Side-chain substitutions in a minibinder against a LysR substrate-binding domain

This site, on a LysR substrate-binding domain-containing protein from Bacillales, poses a mixed chemical problem. A binder has to cover a helical surface rich in phenylalanine, satisfy the backbone of a strand and accommodate a neighbouring patch of charged residues, all with one small fold. The structures and binding effects described here came from a prediction model, and none was measured in a laboratory.

Target sequence: MPLLEEEIFLSVPSNHPFADRDSISLEEVKDEIFINRFIGYEFRDLCDHFCSQAGFTANTSIELEEAGAILRLVELGAGISFTPQLSLLNKWGPNTVQLRISNPNCKRTIGIAWNKEHYLTKAAVEFRQFTVDFFRNIVSTYYHQT

Starting 64-residue minibinder: EKFAEEVVKVLDSNNSAKALLLLAREFRRVMEEKGAEPVDVEELLRIFKIFVKDDEGRILPPRN

The predicted pose of the binder on its target:
């Protein structure tokens, strides 16, 4: 069951040559230095997939766990990174620019799953609805940014 | 609110299991405030999973 679809942006320092662009093709940054999550993280796998679709393997110089730390390094000019749109709610990296990626289509869907052969207790049904409502409220906040 | 920011931070760190844990614990807290029966968080974690798909419908866990 889908809960949320979000766009993935490319974050660059505010003085980057592409900072004034409305959008970029991911191939345009194939020679840039990337700051990524560690290999084995779902978001890292997603980002590597996007780069592969664009025909290249990212040149990753730094691997970190936390989005805030990544955006601080981008702000300082240490590299560029992928940033999910929801991370912007935390207002990390105020001197970064988020570029829309026109090709490939960089989106992800977050969802909730359960085994359909199990009878859900009343508490489980209510928890599922609680989760739906939670992500619906995030979408409401997120929509304000567009 | 600060809870939403924490869940987003955890999802940014590609930790969908922890995101599920945070949601289940917050649900338990909310239900306690309403005077409802105690929520078994571990049962909710057994029943449900948070997953991520790309735009082609491919599920992208780092695991099998």
């Amino acid at each position: 069951m889908p809960l949320l679809e979000e766009e993935i942006f490319l974050s660059v320092p505010s003085n980057h040559p592409f900072a004034d662009r409305d959008s970029i093709s991911l191939e345009e940054v194939k020679d840039e230095i990337f700051i990524n999550r560690f290999i084995g993280y779902e978001f890292r796998d997603l980002c590597d997939h996007f780069c592969s679709q664009a025909g290249f393997t990212a040149n990753t110089s730094i691997e970190l766990e936390e989005a805030g730390a990544i955006l601080r390094l981008v702000e300082l000019g240490a590299g560029i990174s992928f940033t999910p749109q929801l991370s912007l709610l935390n207002k990390w990296g105020p001197n970064t620019v988020q570029l829309r990626i026109s090709n490939p289509n960089c989106k992800r869907t977050i969802g909730i799953a359960w085994n359909k052969e199990h009878y859900l207790t009343k508490a489980a049904v209510e928890f599922r609805q609680f989760t739906v409502d939670f992500f619906r409220n995030i979408v409401s906040t997120y929509y304000h940014q567009t | 609110e600060k809870f939403a920011e924490e869940v987003v931070k955890v999802l940014d760190s590609n930790n969908s299991a922890k995101a599920l844990l945070l949601l289940a614990r917050e649900f338990r807290r909310v239900m306690e405030e309403k005077g409802a029966e105690p929520v078994d968080v571990e049962e909710l974690l057994r029943i449900f999973k948070i997953f991520v798909k790309d735009d082609e419908g491919r599920i992208l866990p780092p695991r099998n």

The first mutant combined N14S and F51Y. Binder Asn14, in a loop, had hydrogen-bonded to the backbone of target Tyr41, Glu42 and Phe43, while Phe51, in the binder's strand, paired with target Gly111 and lay across Gly111 to Ala113. Predicted affinity increased, and this became the working design. Ser14 kept the bonds to Glu42 and Phe43, and Tyr51 kept the strand contacts while adding a hydrogen bond to the backbone of target Met1. The new hydroxyl may have helped, although neither substitution was tested alone.

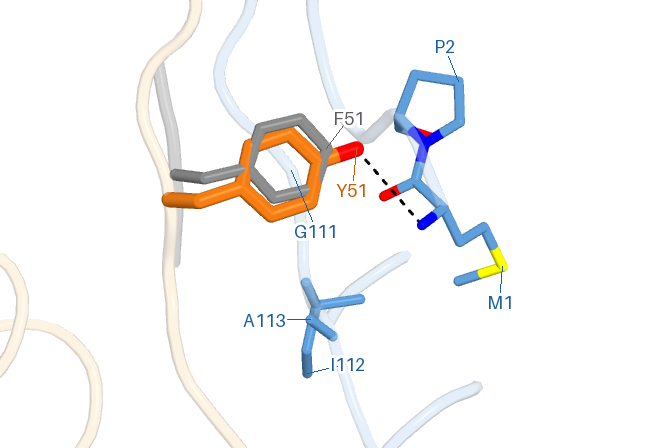
F51Y beside target Met1, Pro2 and Gly111 to Ala113, with the old side chain gray, the new one orange and target residues blue. These views use one predicted model apiece and draw its polar contacts as dashes; the description keeps to bonds found in a majority of the models.

Next came F27I and E56L. Phe27, on the binder's second helix, had rested against target Glu126, Phe127 and Phe130, and loop residue Glu56 had hydrogen-bonded to target Gln53. The mutant underperformed in silico and was dropped. Ile27 reached the same neighbours, but Leu56 lost the hydrogen bond and only grazed target His49. Either that loss or poorer coverage by the smaller isoleucine could have been responsible.

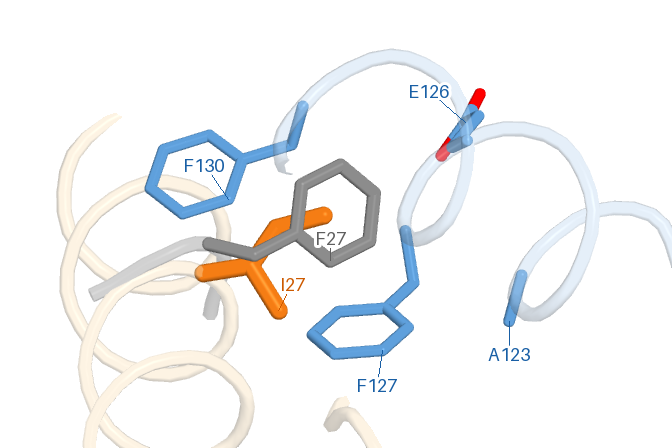
F27I with target Ala123, Glu126, Phe127 and Phe130.

L23Y changed a second-helix leucine that sat against target Phe127 and Phe134. The modelled interaction got weaker, so leucine stayed. Tyrosine additionally reached target Thr131 and Phe135, but elsewhere binder Asp12 lost its salt bridge to target Arg37, and binder Arg63 its hydrogen bond to target Tyr41. The larger ring may have shifted the way the binder sat.

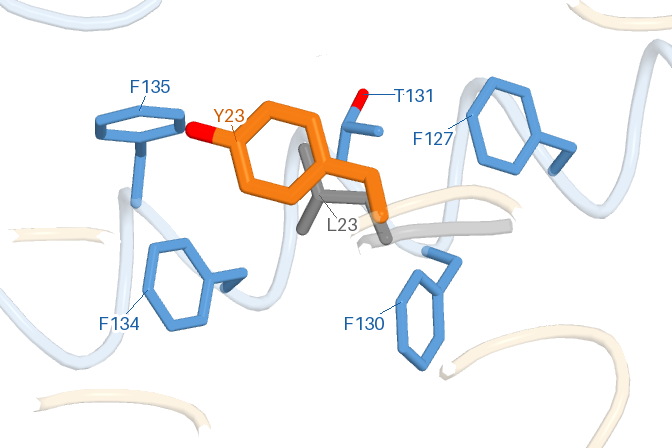
L23Y among target Phe127, Phe130, Thr131, Phe134 and Phe135.

I47V was paired with I50Y. Ile47, on the binder's third helix, had made glancing contacts around target Trp114, Leu120 and Ala124, and strand residue Ile50 had leaned on target Ile112. The pair was predicted to be deleterious and was not kept. Val47 no longer reached Ala124, while Tyr50 extended to target Leu3 and Thr131. Binder Val52 also parted from target Glu42, so the added bulk may have disturbed the strand.

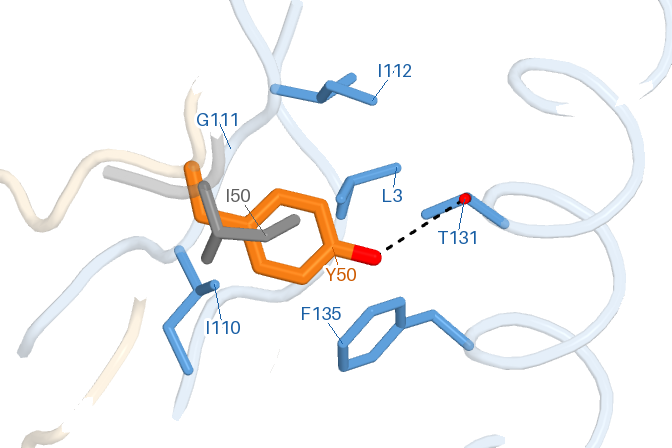
I50Y with target Leu3, Ile110 to Ile112, Thr131 and Phe135.

L23Q and Y51S altered the leucine against target Phe127 and Phe134 and the tyrosine spanning target Met1 and Gly111 to Ala113. Predicted affinity decreased, leaving the working design as it was. Gln23 kept its neighbours and hydrogen-bonded to target Thr131, whereas Ser51 retained only the backbone pairing. Placing an amide among aromatic rings and uncovering the target's strand were both plausible costs.

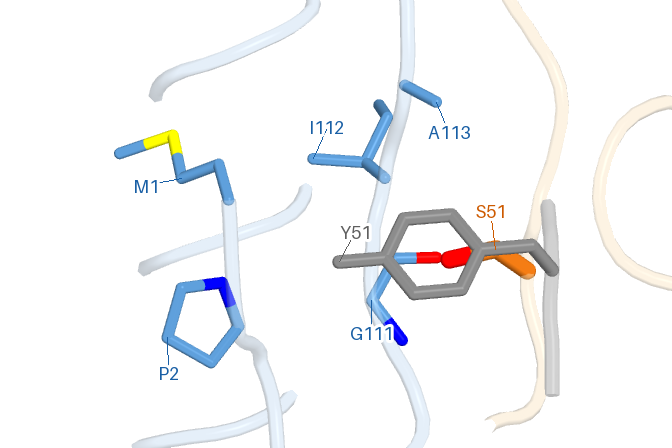
Y51S beside target Met1, Pro2 and Gly111 to Ala113.

S13D replaced a serine on the binder's first helix that had only brushed target Tyr41 and Glu65. It was predicted to be about neutral and was not carried forward. Asp13 hydrogen-bonded to the backbone of target Ala67, and binder Asp12 switched its salt bridge from target Arg37 to Arg108. The new bond may have just repaid the cost of stripping water from a carboxylate.

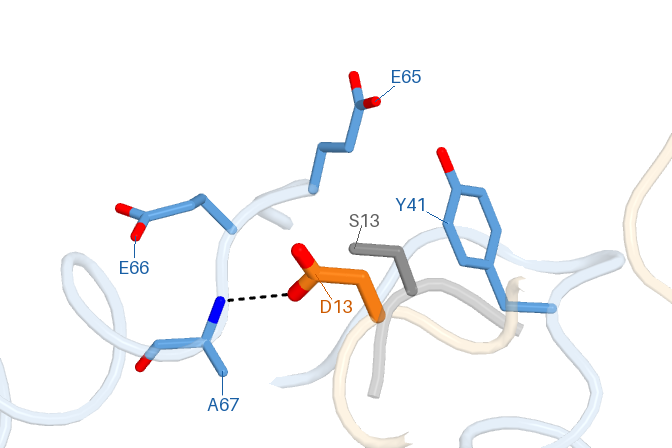
S13D near target Tyr41, Glu65, Glu66 and Ala67.

E26R reversed the charge of a second-helix residue lying against target Phe130. The modelled interaction got stronger, and arginine joined the working design. Arg26 touched the same ring and formed no new salt bridge, so the contacts did not explain the gain. A cation might better suit an aromatic face with the acidic target Glu126 nearby.

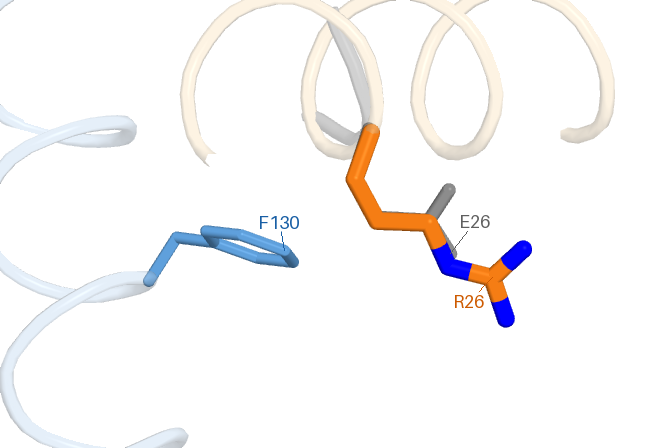
E26R next to target Phe130.

In the mutant with I47Y and K53E, the original Ile47 had skimmed the target around Leu120 and Ala124, and Lys53 had paired through its backbone with target Thr109. This mutant outperformed the working design in silico and replaced it. Tyr47 settled against target Leu120, Thr121 and Ala124, and Glu53 kept the backbone bond. The fuller packing could have helped, as could a negative charge near target Lys107 and Arg108, though no salt bridge from Glu53 appeared.

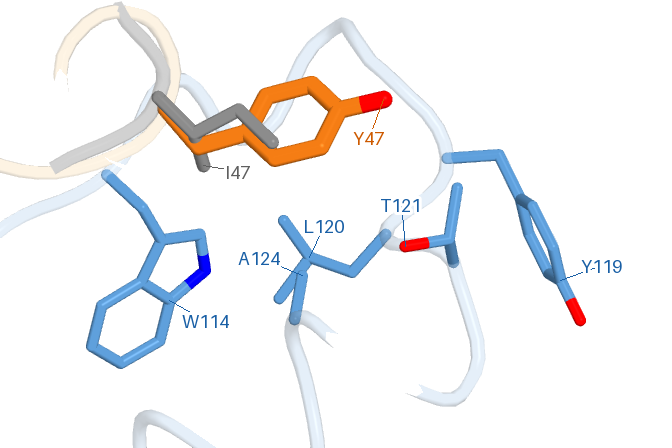
I47Y with target Trp114, Tyr119, Leu120, Thr121 and Ala124.

R26L and L44F followed. Binder Arg26 had lain on target Phe130, and Leu44, on the third helix, against target Ala124 and Phe127. Predicted affinity decreased sharply, and both were discarded. Leu26 gained target Phe134 and Phe44 gained target Ala123, but the binder's first helix lost packing against target Ile138, Asn90 and Glu66. The extra local contact may have come at the price of displacing that helix.

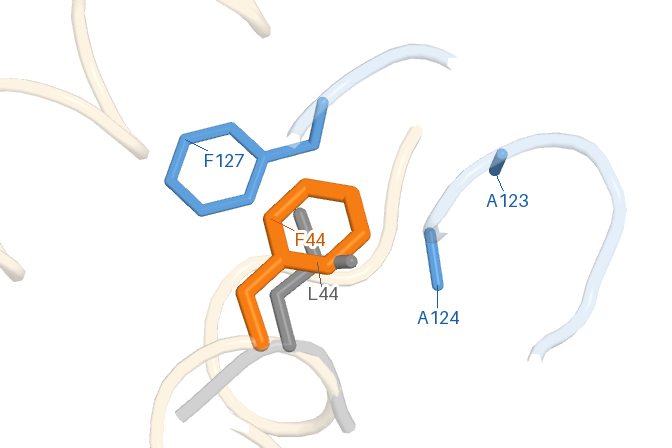
L44F against target Ala123, Ala124 and Phe127.

V7M and P61N changed a first-helix valine touching target Phe134 and a loop proline at the fringe of target Glu42 and Asp45. Together they were expected to hurt binding, and neither was retained. Met7 still met Phe134 and Asn61 only grazed Glu42, while the same first-helix contacts with Ile138, Asn90 and Glu66 disappeared. Methionine may have nudged the helix outward, or removing proline may have loosened the loop.

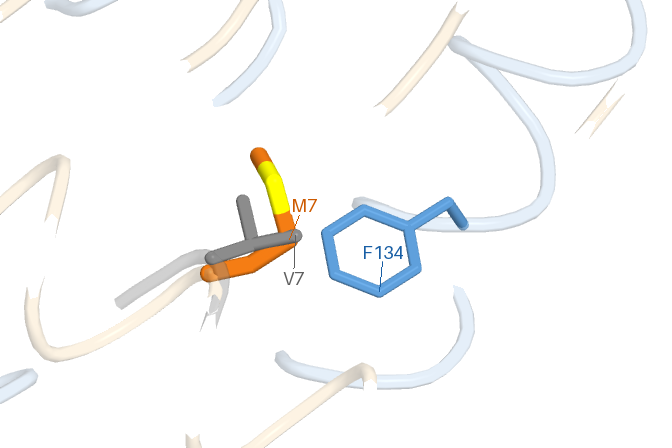
V7M beside target Phe134.

The next mutant carried E1S and Y47I. Binder Glu1 had no lasting contact with the target, whereas Tyr47 had covered target Leu120, Thr121 and Ala124. The combination was predicted to be beneficial and became the working design. Ser1 also stayed free, the restored Ile47 made only light contacts, and binder Ser13 gained a hydrogen bond to the backbone of target Glu65. The cause was unclear from these contacts, but the tyrosine's packing was evidently dispensable in this background.

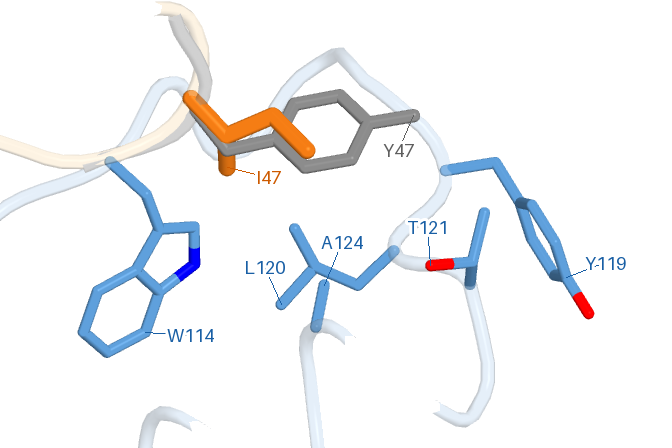
Y47I with target Trp114, Tyr119, Leu120, Thr121 and Ala124.

F27M came with V52Y. Binder Phe27 had contacted target Glu126, Phe127 and Phe130, and strand residue Val52 had touched target Glu42 and Arg108. The modelled interaction weakened, and the mutant was set aside. Both new residues kept those partners and Tyr52 added target Ile110, but binder Arg63 lost its hydrogen bond to target Tyr41. Flexible methionine may have been a poor stand-in for a flat ring, or tyrosine may have crowded its surroundings.

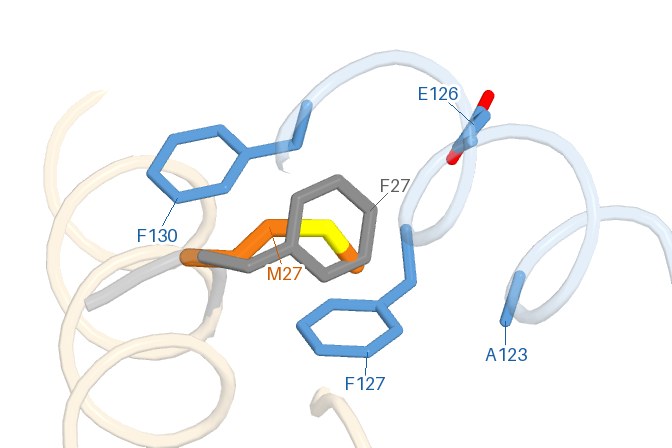
F27M with target Ala123, Glu126, Phe127 and Phe130.

S14V and R26W replaced the serine bonded to the backbone of target Glu42 and Phe43 and the arginine on target Phe130. In silico this mutant underperformed, so both original residues stayed. Val14 touched target Tyr41 and Glu65 but, lacking a hydroxyl, made neither hydrogen bond. Trp26 spread onto target Phe134 as binder Phe3 lost contact with it, suggesting competition for that ring as a second possible cost.

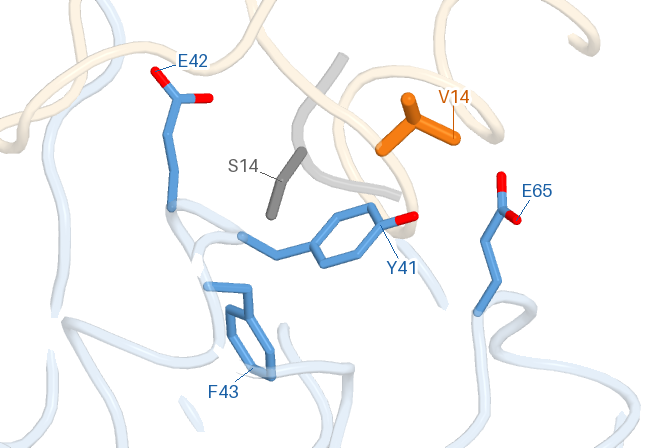
S14V near target Tyr41, Glu42, Phe43 and Glu65.

F48L and P62K both fell in binder loops. Phe48 had nestled among target Ile112, Trp114, Ala124, Phe127 and Arg128, while Pro62 had scarcely reached target Gly40 and Glu42. Predicted affinity decreased, and the working design stood. Leu48 lost Ala124, and Lys62 brushed Glu42 without forming a salt bridge. Leucine probably filled the pocket less completely, although the lost proline could also have mattered.

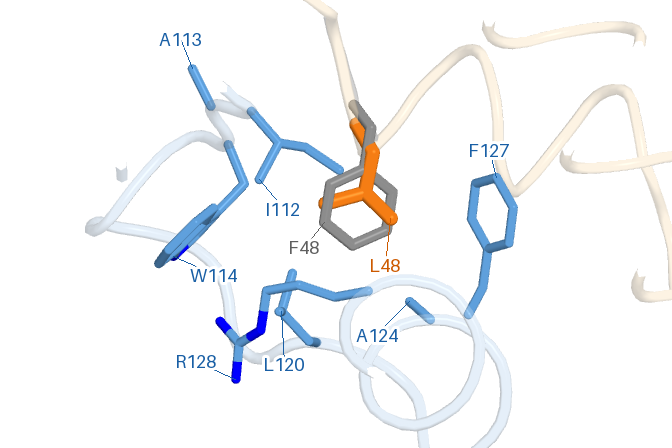
F48L among target Ile112, Trp114, Ala124, Phe127 and Arg128.

L11R and L60H exchanged a first-helix leucine on target Phe135 and a loop leucine on target Glu42 and Leu46. They were predicted to be strongly deleterious and were rejected. Arg11 left Phe135, touched target Ile110 and formed a salt bridge with target Glu6, but also came close to target Arg108. His60 lay against target Leu46 and His49, and binder Asp12 lost its bridge to target Arg37. A charge in a hydrophobic position, beside a like charge, seemed the likelier cause.

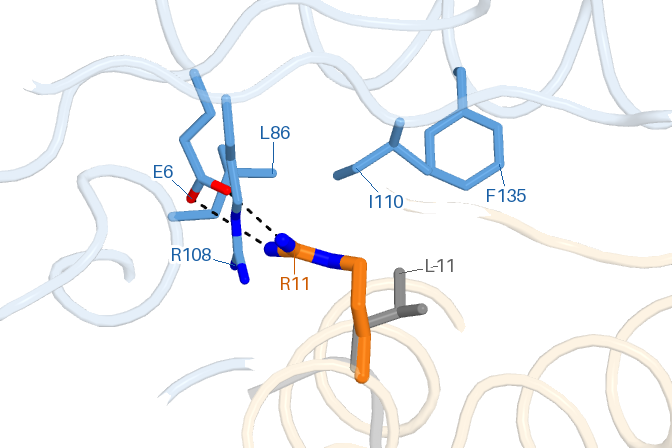
L11R with target Glu6, Leu86, Arg108, Ile110 and Phe135.

F27V was combined with R63V. Binder Phe27 had rested on target Glu126, Phe127 and Phe130, while Arg63, in the binder's tail, had lain along target Tyr41, hydrogen-bonded to it and formed a salt bridge with target Glu65. The modelled interaction got much weaker, and neither was adopted. Val27 no longer reached Glu126, and Val63 kept only nonpolar contact with Tyr41. Thinner packing at one patch and lost polar bonds at another probably added up.

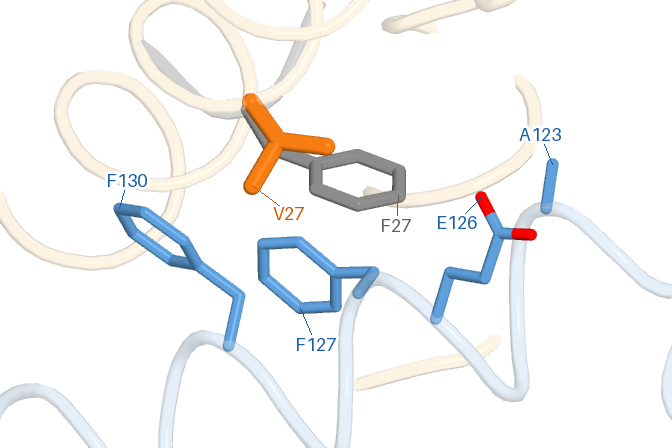
F27V with target Ala123, Glu126, Phe127 and Phe130.

The best design in the series carried E1S, N14S, E26R, F51Y and K53E, with position 47 back at isoleucine. It far outperformed the starting design in silico.

Final sequence: SKFAEEVVKVLDSSNSAKALLLLARRFRRVMEEKGAEPVDVEELLRIFKIYVEDDEGRILPPRN

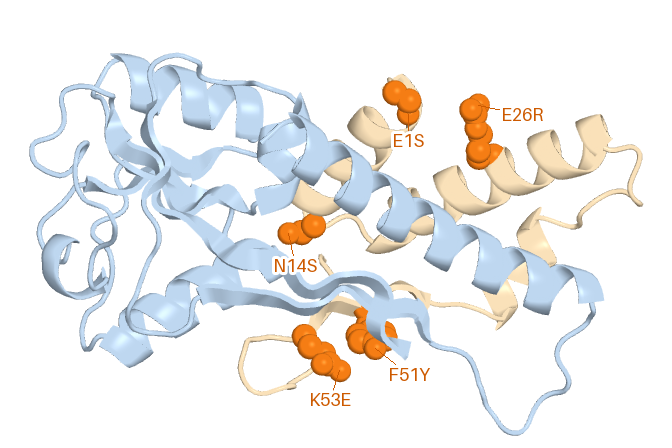
The whole final complex, with the target pale blue, the binder pale orange and side chains that differ from the start as orange spheres.

For this target, the predictions favored a close-fitting hydrophobic face, with binder Phe3, Val7, Leu11, Leu23 and Leu44 meeting the target's phenylalanine-rich helix, phenylalanines at binder positions 27 and 48, and arginine at 26 against target Phe130. Along the strand, they favored backbone pairing from binder residues 49, 51 and 53 to target Ala113, Gly111 and Thr109, with tyrosine at 51 also reaching target Met1. At the polar patch, the preferred design set binder Lys9, Asp12 and Arg63 against target Glu66, Arg37 and Glu65, respectively, and kept a small hydrogen-bonding residue at 14.

The predictions disfavored mutants with extra bulk at binder positions 7, 23, 44, 50 or 52, no ring at 27, 48 or 51, a positive charge at 11, or hydrophobic replacements at 14, 26 or 63. Most of these preferences rested on paired substitutions, and only those for leucine over tyrosine at 23 and arginine over glutamate at 26 were isolated. Larger side chains often gained neighbours while contacts elsewhere were lost, so the predictions generally favored residues that fitted without disturbing the rest of the interface.